Interviewer: The target is a PA14 domain protein from Roseobacteraceae, or possibly one domain of it: MKSFFAKGLAALSLMVAGAVSAAEIEVSPANPQPSGLKSGLKVSYYTGERSVRTVSNAKQRLSKAKPGTPLSGFNYPDKGRGAEVLTSGLAELVVADISGYIKFPAAGTYDLEFFSNDGSEIWIDGKQVAKLNGISPCASAGRPKIKVPSAGWYDFKAVYFQKEGTACLESEWKAPGGKRQLIPNSAFGYK

The starting minibinder is: SKRAEIRSLLRQIRDAREFARESLREARYYARRRDDRDMYRYYALRRIYQLGKIIRLRRMLADVL

A model of the two together, with the target as the first chain:
Amino acid sequence: MKSFFAKGLAALSLMVAGAVSAAEIEVSPANPQPSGLKSGLKVSYYTGERSVRTVSNAKQRLSKAKPGTPLSGFNYPDKGRGAEVLTSGLAELVVADISGYIKFPAAGTYDLEFFSNDGSEIWIDGKQVAKLNGISPCASAGRPKIKVPSAGWYDFKAVYFQKEGTACLESEWKAPGGKRQLIPNSAFGYK
Amino acid sequence: SKRAEIRSLLRQIRDAREFARESLREARYYARRRDDRDMYRYYALRRIYQLGKIIRLRRMLADVL
């Protein structure tokens, strides 16, 4: 005979009506602080392979990536099918290895959000802050809270892939005491 | 510049509206056919994202104006 007692344990898992605050990720500034940075982010591309469907697949191809035109920042919105993916000159089958620095203008806790189509993984100060691990329409890769000890430049890296259709790679933040906005291109730099 | 930022936000709002409508049409198409769950889910998620983006971009535009 079926028992109703096992059903009580499953009901306990839905105590999420209130927001659970994400743990703050503490980051350290680049040391030494970089100077004379070029605006944007460095990028290298690996292209033309249909089997890239996860961030792990993308990472396995990075040794074959070749330098591309730098990104202007981290805000490449969905522009429909057939649009160029980032700066790649292609509309599909793109893996991107992105690196540089992000500038936080003040100390405090920042609420960040990253979005990608398809997948992505993003690090600040070598710590993972967001990940979207698969084929996806433009969707959130995470909403990290970043504890920034001082104004300045922080190491920034991302891995991104897109298979076909459309693409996006976007970022937003709410600075301490501020309002939510697109992270401006001026917040990014590279050597 | 402030003007360039306003134009960029307006363009993005316009595009997000178009993509939300397109995604609704595609989701309805796949919902009516013999069930293609992956394609239905894809366009349903795309619509949800685009609607949320419109809300956020409108708030950002209001803050700039």

Designer: All structures and binding effects here are computed predictions rather than experimental measurements.

Interviewer: What does Y49P do to the binder?

Designer: It is predicted to be very harmful. Tyr49, in the binder's second helix, rests against the target's Phe115 and Cys138 and hydrogen bonds to its Glu170. With proline, no reliable binding pose emerges. Proline lacks both the aromatic ring and the hydroxyl, and it probably distorts the helix too.

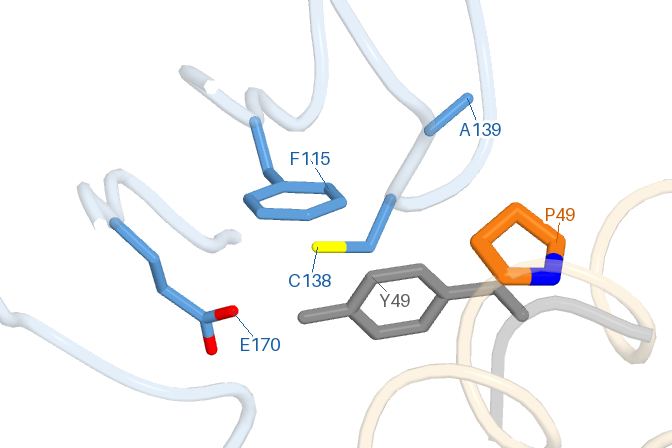
Y49P laid onto the earlier pose, with the old side chain gray, the new one orange, and the target's Phe115, Cys138, Ala139 and Glu170 blue. In every panel, a dashed line is a polar contact in that particular model; the description keeps to bonds found in a majority of the models.

Interviewer: And M60Q, farther along that helix?

Designer: That mutant underperforms badly in silico. Met60 lies against the target's Glu172, Arg180, Gln181 and Leu182, while glutamine leaves the binder's placement uncertain. The side chains are similar in length, so the patch seems to favor methionine's nonpolar character.

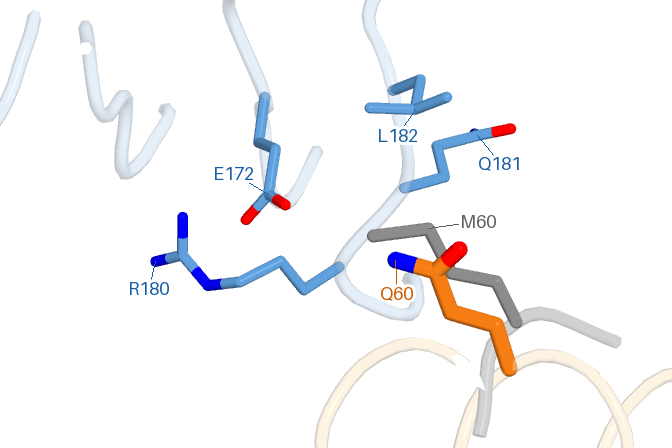
M60Q beside the target's Glu172, Arg180, Gln181 and Leu182.

Interviewer: How does D63E fare?

Designer: It is expected to reduce affinity. The binder's Asp63 touches the target's Lys179 and forms a salt bridge with it. Glutamate does the same, so the contacts don't explain the decline.

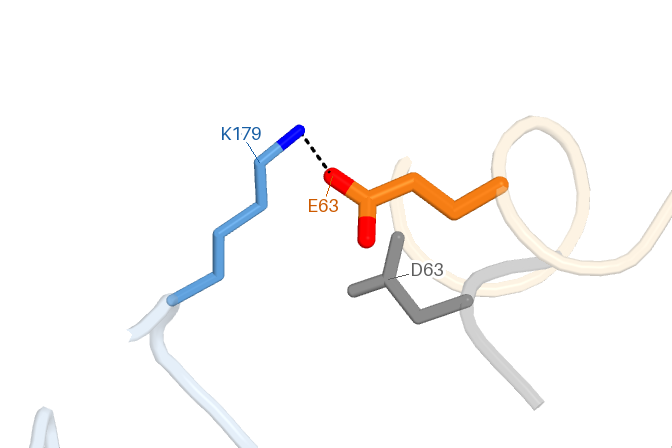
D63E with the target's Lys179.

Interviewer: What about R56L?

Designer: It is computed to be strongly unfavorable. The binder's Arg56 leans on the target's Phe115, Glu172 and Arg180, pairing with the charge of Glu172 despite the like charge of Arg180 nearby. Leucine finds no lasting partner, and the pose shifts. The binder's Tyr49 loses its contacts, while its Glu22 and Glu26 meet the target's Arg81. Arginine's reach and salt bridge probably help hold the helix in register.

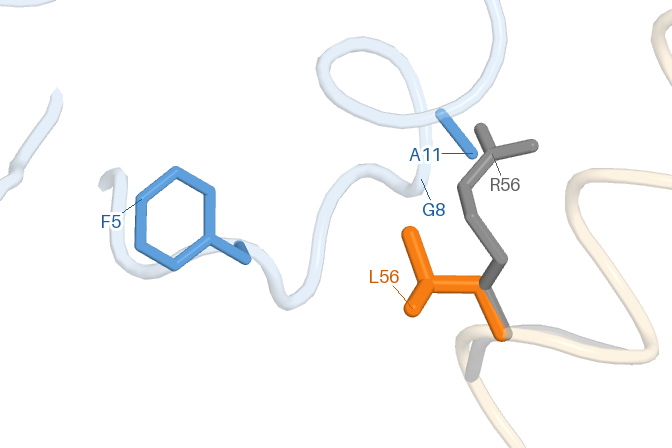
R56L, with the old binder laid onto the new pose and the target's Phe5, Gly8 and Ala11 drawn.

Interviewer: What happens with M60K?

Designer: Binding is predicted to diminish sharply, with no dependable pose to replace methionine's packing. Lysine could in principle pair with the target's Glu172, but it would also approach Arg180. Together with the glutamine result, this suggests that a polar tip suits the position poorly.

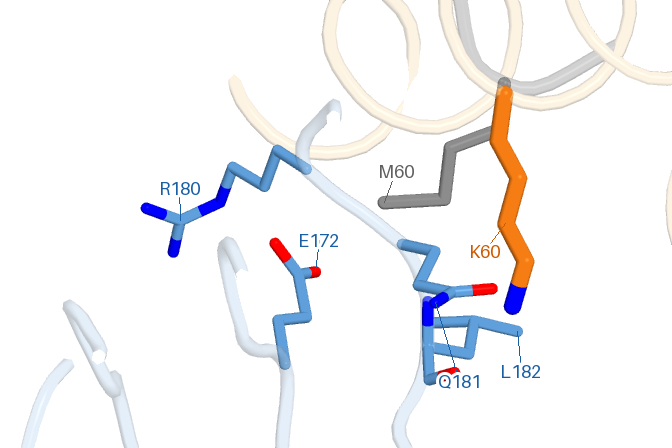
M60K laid onto the earlier pose, with the target's Glu172, Arg180, Gln181 and Leu182.

Interviewer: And F19L, in the binder's first helix?

Designer: It is expected to enhance affinity, and it becomes the best design so far. Phe19 covers the target's loop at Asp78, Lys79 and Gly80, whereas leucine touches only Asp78. Elsewhere, the binder's Tyr42 gains hydrogen bonds to the target's Asn117 and Thr166. The binder's Leu45 takes over from Arg46 in packing against the target's Pro137, and its Gln50 loses a hydrogen bond to Asp78. The smaller side chain may let the second helix settle more comfortably.

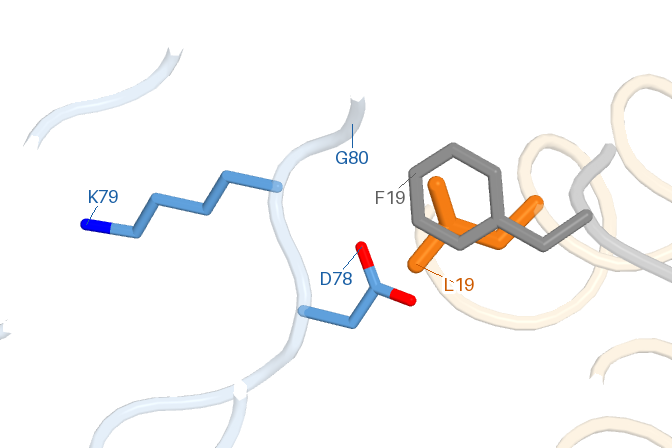
F19L beside the target's Asp78, Lys79 and Gly80.

Interviewer: With Leu19 in place, what does K53Y do?

Designer: It falls far short in silico, underperforming the best design so far. The binder's Lys53 forms a salt bridge with Glu170, on a target strand, and the tyrosine mutant has no trustworthy pose. A bulky neutral ring presumably cannot replace a flexible, positive partner for that acid.

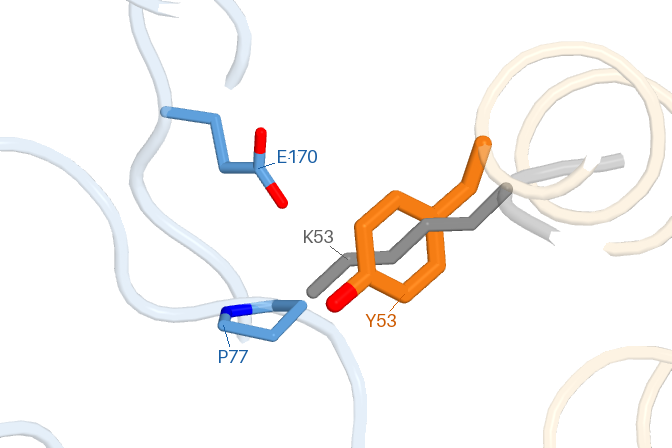
K53Y near the target's Pro77 and Glu170.

Interviewer: How about Y42W?

Designer: That substitution is predicted to boost binding and is carried forward. Tyr42, in the binder's second helix, hydrogen bonds to the target's Asn117 and Thr166 and touches Pro137. Tryptophan gives up those bonds but spreads across the target's loop of Ile135, Ser136 and Pro137. Broader packing from the larger ring appears to be worth more here.

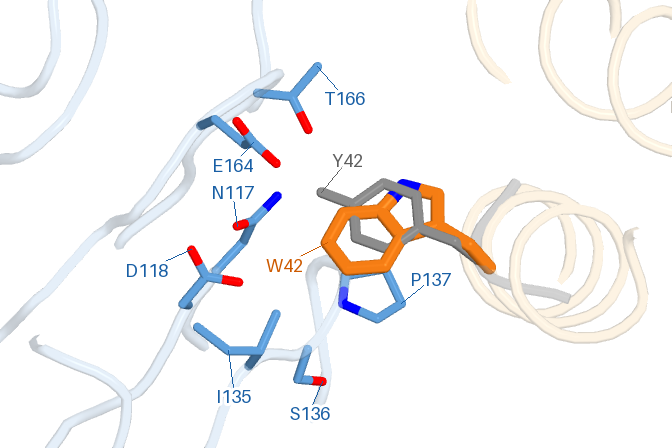
Y42W with the target's Asn117, Asp118, Ile135, Ser136, Pro137, Glu164 and Thr166.

Interviewer: What does R46H do, one helical turn away?

Designer: It is computed to be highly unfavorable. The binder's Arg46 forms a salt bridge with the target's Asp78. Histidine hydrogen bonds to that aspartate and packs against it and Pro137, but it is shorter and usually neutral. The binder's Trp42 also loses touch with the target's Ile135. The new contacts evidently don't make up for these losses.

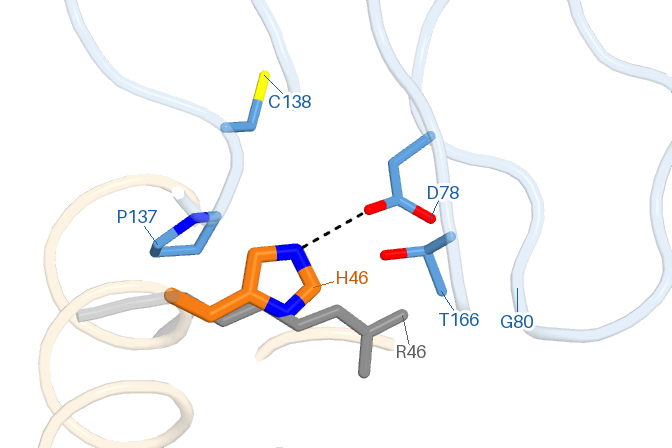
R46H among the target's Asp78, Gly80, Pro137, Cys138 and Thr166.

Interviewer: And the pair Y49L/K53A?

Designer: Together they are expected to reduce affinity greatly. The binder's Tyr49 and Lys53 both engage the target's Glu170, and neither replacement does. Leucine lies against the target's Pro137 and Ala139 instead of Phe115 and Cys138, and alanine makes no stable contact. The pose moves, and the binder's Arg56 stops packing against the target's Glu172. Abandoning Glu170 is a plausible cause, though the blame can't be divided between the substitutions.

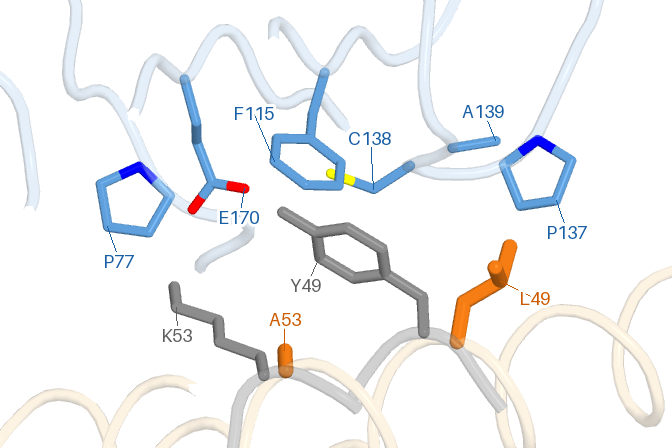
Y49L/K53A with the target's Pro77, Phe115, Pro137, Cys138, Ala139 and Glu170.

Interviewer: What about L19K?

Designer: A large drop in binding is predicted. The binder's Leu19 touches the target's Asp78, and lysine touches both Asp78 and Lys79 without forming a salt bridge. Its charge may sit poorly near the target's lysine. Of the three residues seen here, the compact nonpolar one does best in the predictions.

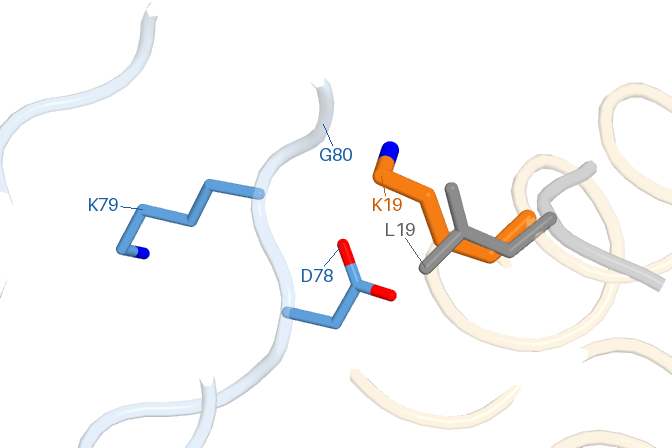
L19K beside the target's Asp78, Lys79 and Gly80.

Interviewer: How does Q12Y/R59Q fare?

Designer: It outperforms the best design so far in silico and takes its place. Gln12, in the binder's first helix, only grazes the target's Asn75 and Leu182. Tyrosine hydrogen bonds to Asn75 and packs against Leu182, which the binder's Leu57 now also reaches. Position 59, in the second helix, has no persistent target contact with either residue. The contacts point toward tyrosine, but no mutant separates the two substitutions.

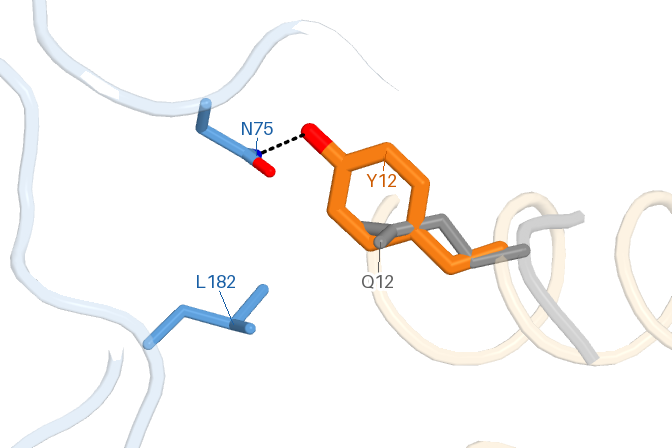
Q12Y with the target's Asn75 and Leu182.

Interviewer: And R32Y?

Designer: It is predicted to be harmless, though no improvement, so Arg32 stays. Neither side chain at this position in the binder's first helix holds a contact with the target.

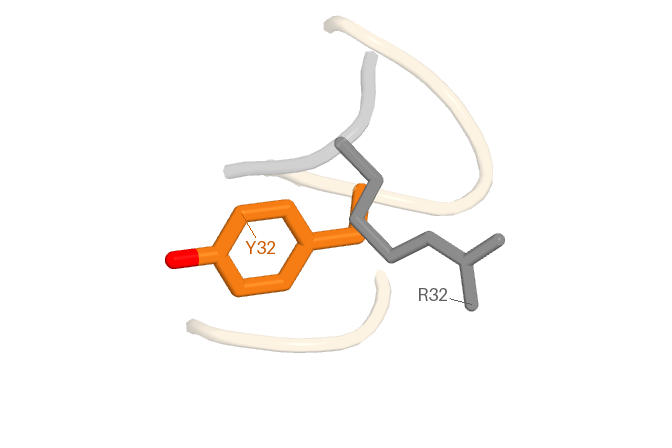
R32Y, with no target residue close enough to draw.

Interviewer: What does R17K do?

Designer: Affinity is expected to stay about the same, and the substitution isn't kept. It preserves the positive charge at a first-helix position where neither residue engages the target.

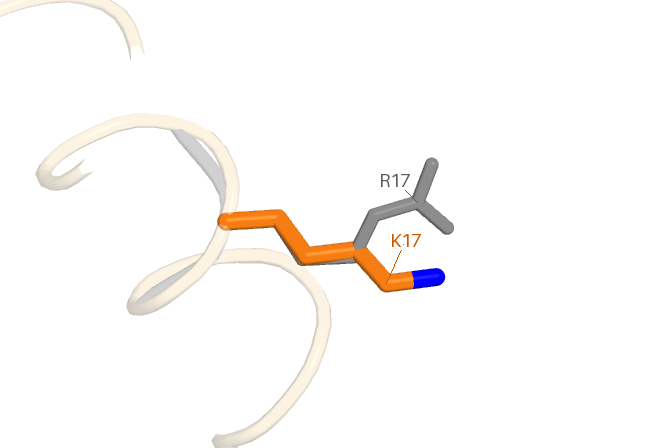
R17K, with no target residue near enough to show.

Interviewer: And E5T?

Designer: It is computed to be neutral, so the binder keeps Glu5. Both glutamate and threonine, near the start of the first helix, lack a steady partner on the target, which probably explains why the charge matters little.

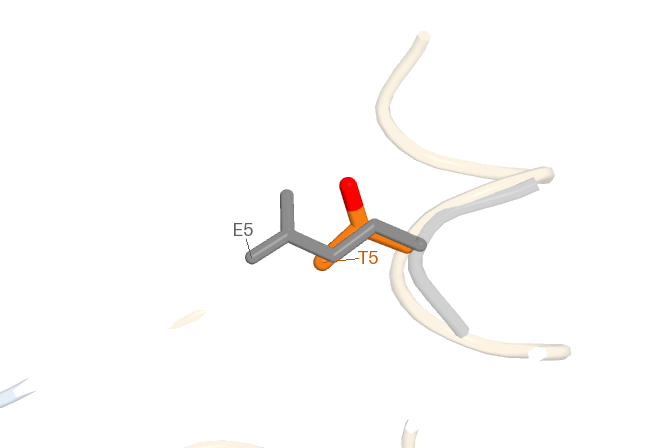
E5T, with no target residue within drawing range.

Interviewer: Which design comes out best overall?

Designer: The one carrying Q12Y/F19L/Y42W/R59Q. It far outperforms the starting design in silico, and its interface is predicted with confidence. Its sequence is: SKRAEIRSLLRYIRDARELARESLREARYYARRRDDRDMYRWYALRRIYQLGKIIRLRQMLADVL

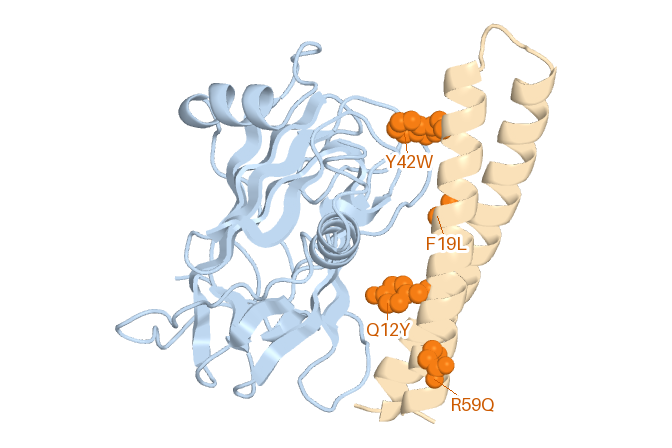
The whole final complex, with the target pale blue, the binder pale orange and the side chains that differ from the start as orange spheres.

Interviewer: So what does this target want from a binder?

Designer: The predictions favor a helix that offers positive side chains to the target's acids: Arg46 for Asp78, Lys53 for Glu170 and Arg56 for Glu172. Between them, the binder's Tyr49 supplies a ring for the target's Phe115, Cys138 and Ala139 and a hydrogen bond to Glu170.

Nonpolar packing flanks that center. On one side, the binder's large Trp42 covers the target's loop from Ile135 to Pro137, joined by Leu45. On the other, its Met60 and Leu57 meet the target around Leu182, and aspartate is preferred to glutamate at position 63, beside the target's Lys179. The first helix adds a compact leucine at 19 and a probably helpful tyrosine at 12, while positions 5, 17 and 32 tolerate the changes tried.

The predictions argue against proline at binder position 49, polar or charged tips at 60, lysine at 19, and giving up the salt bridges at 46, 53 and 56.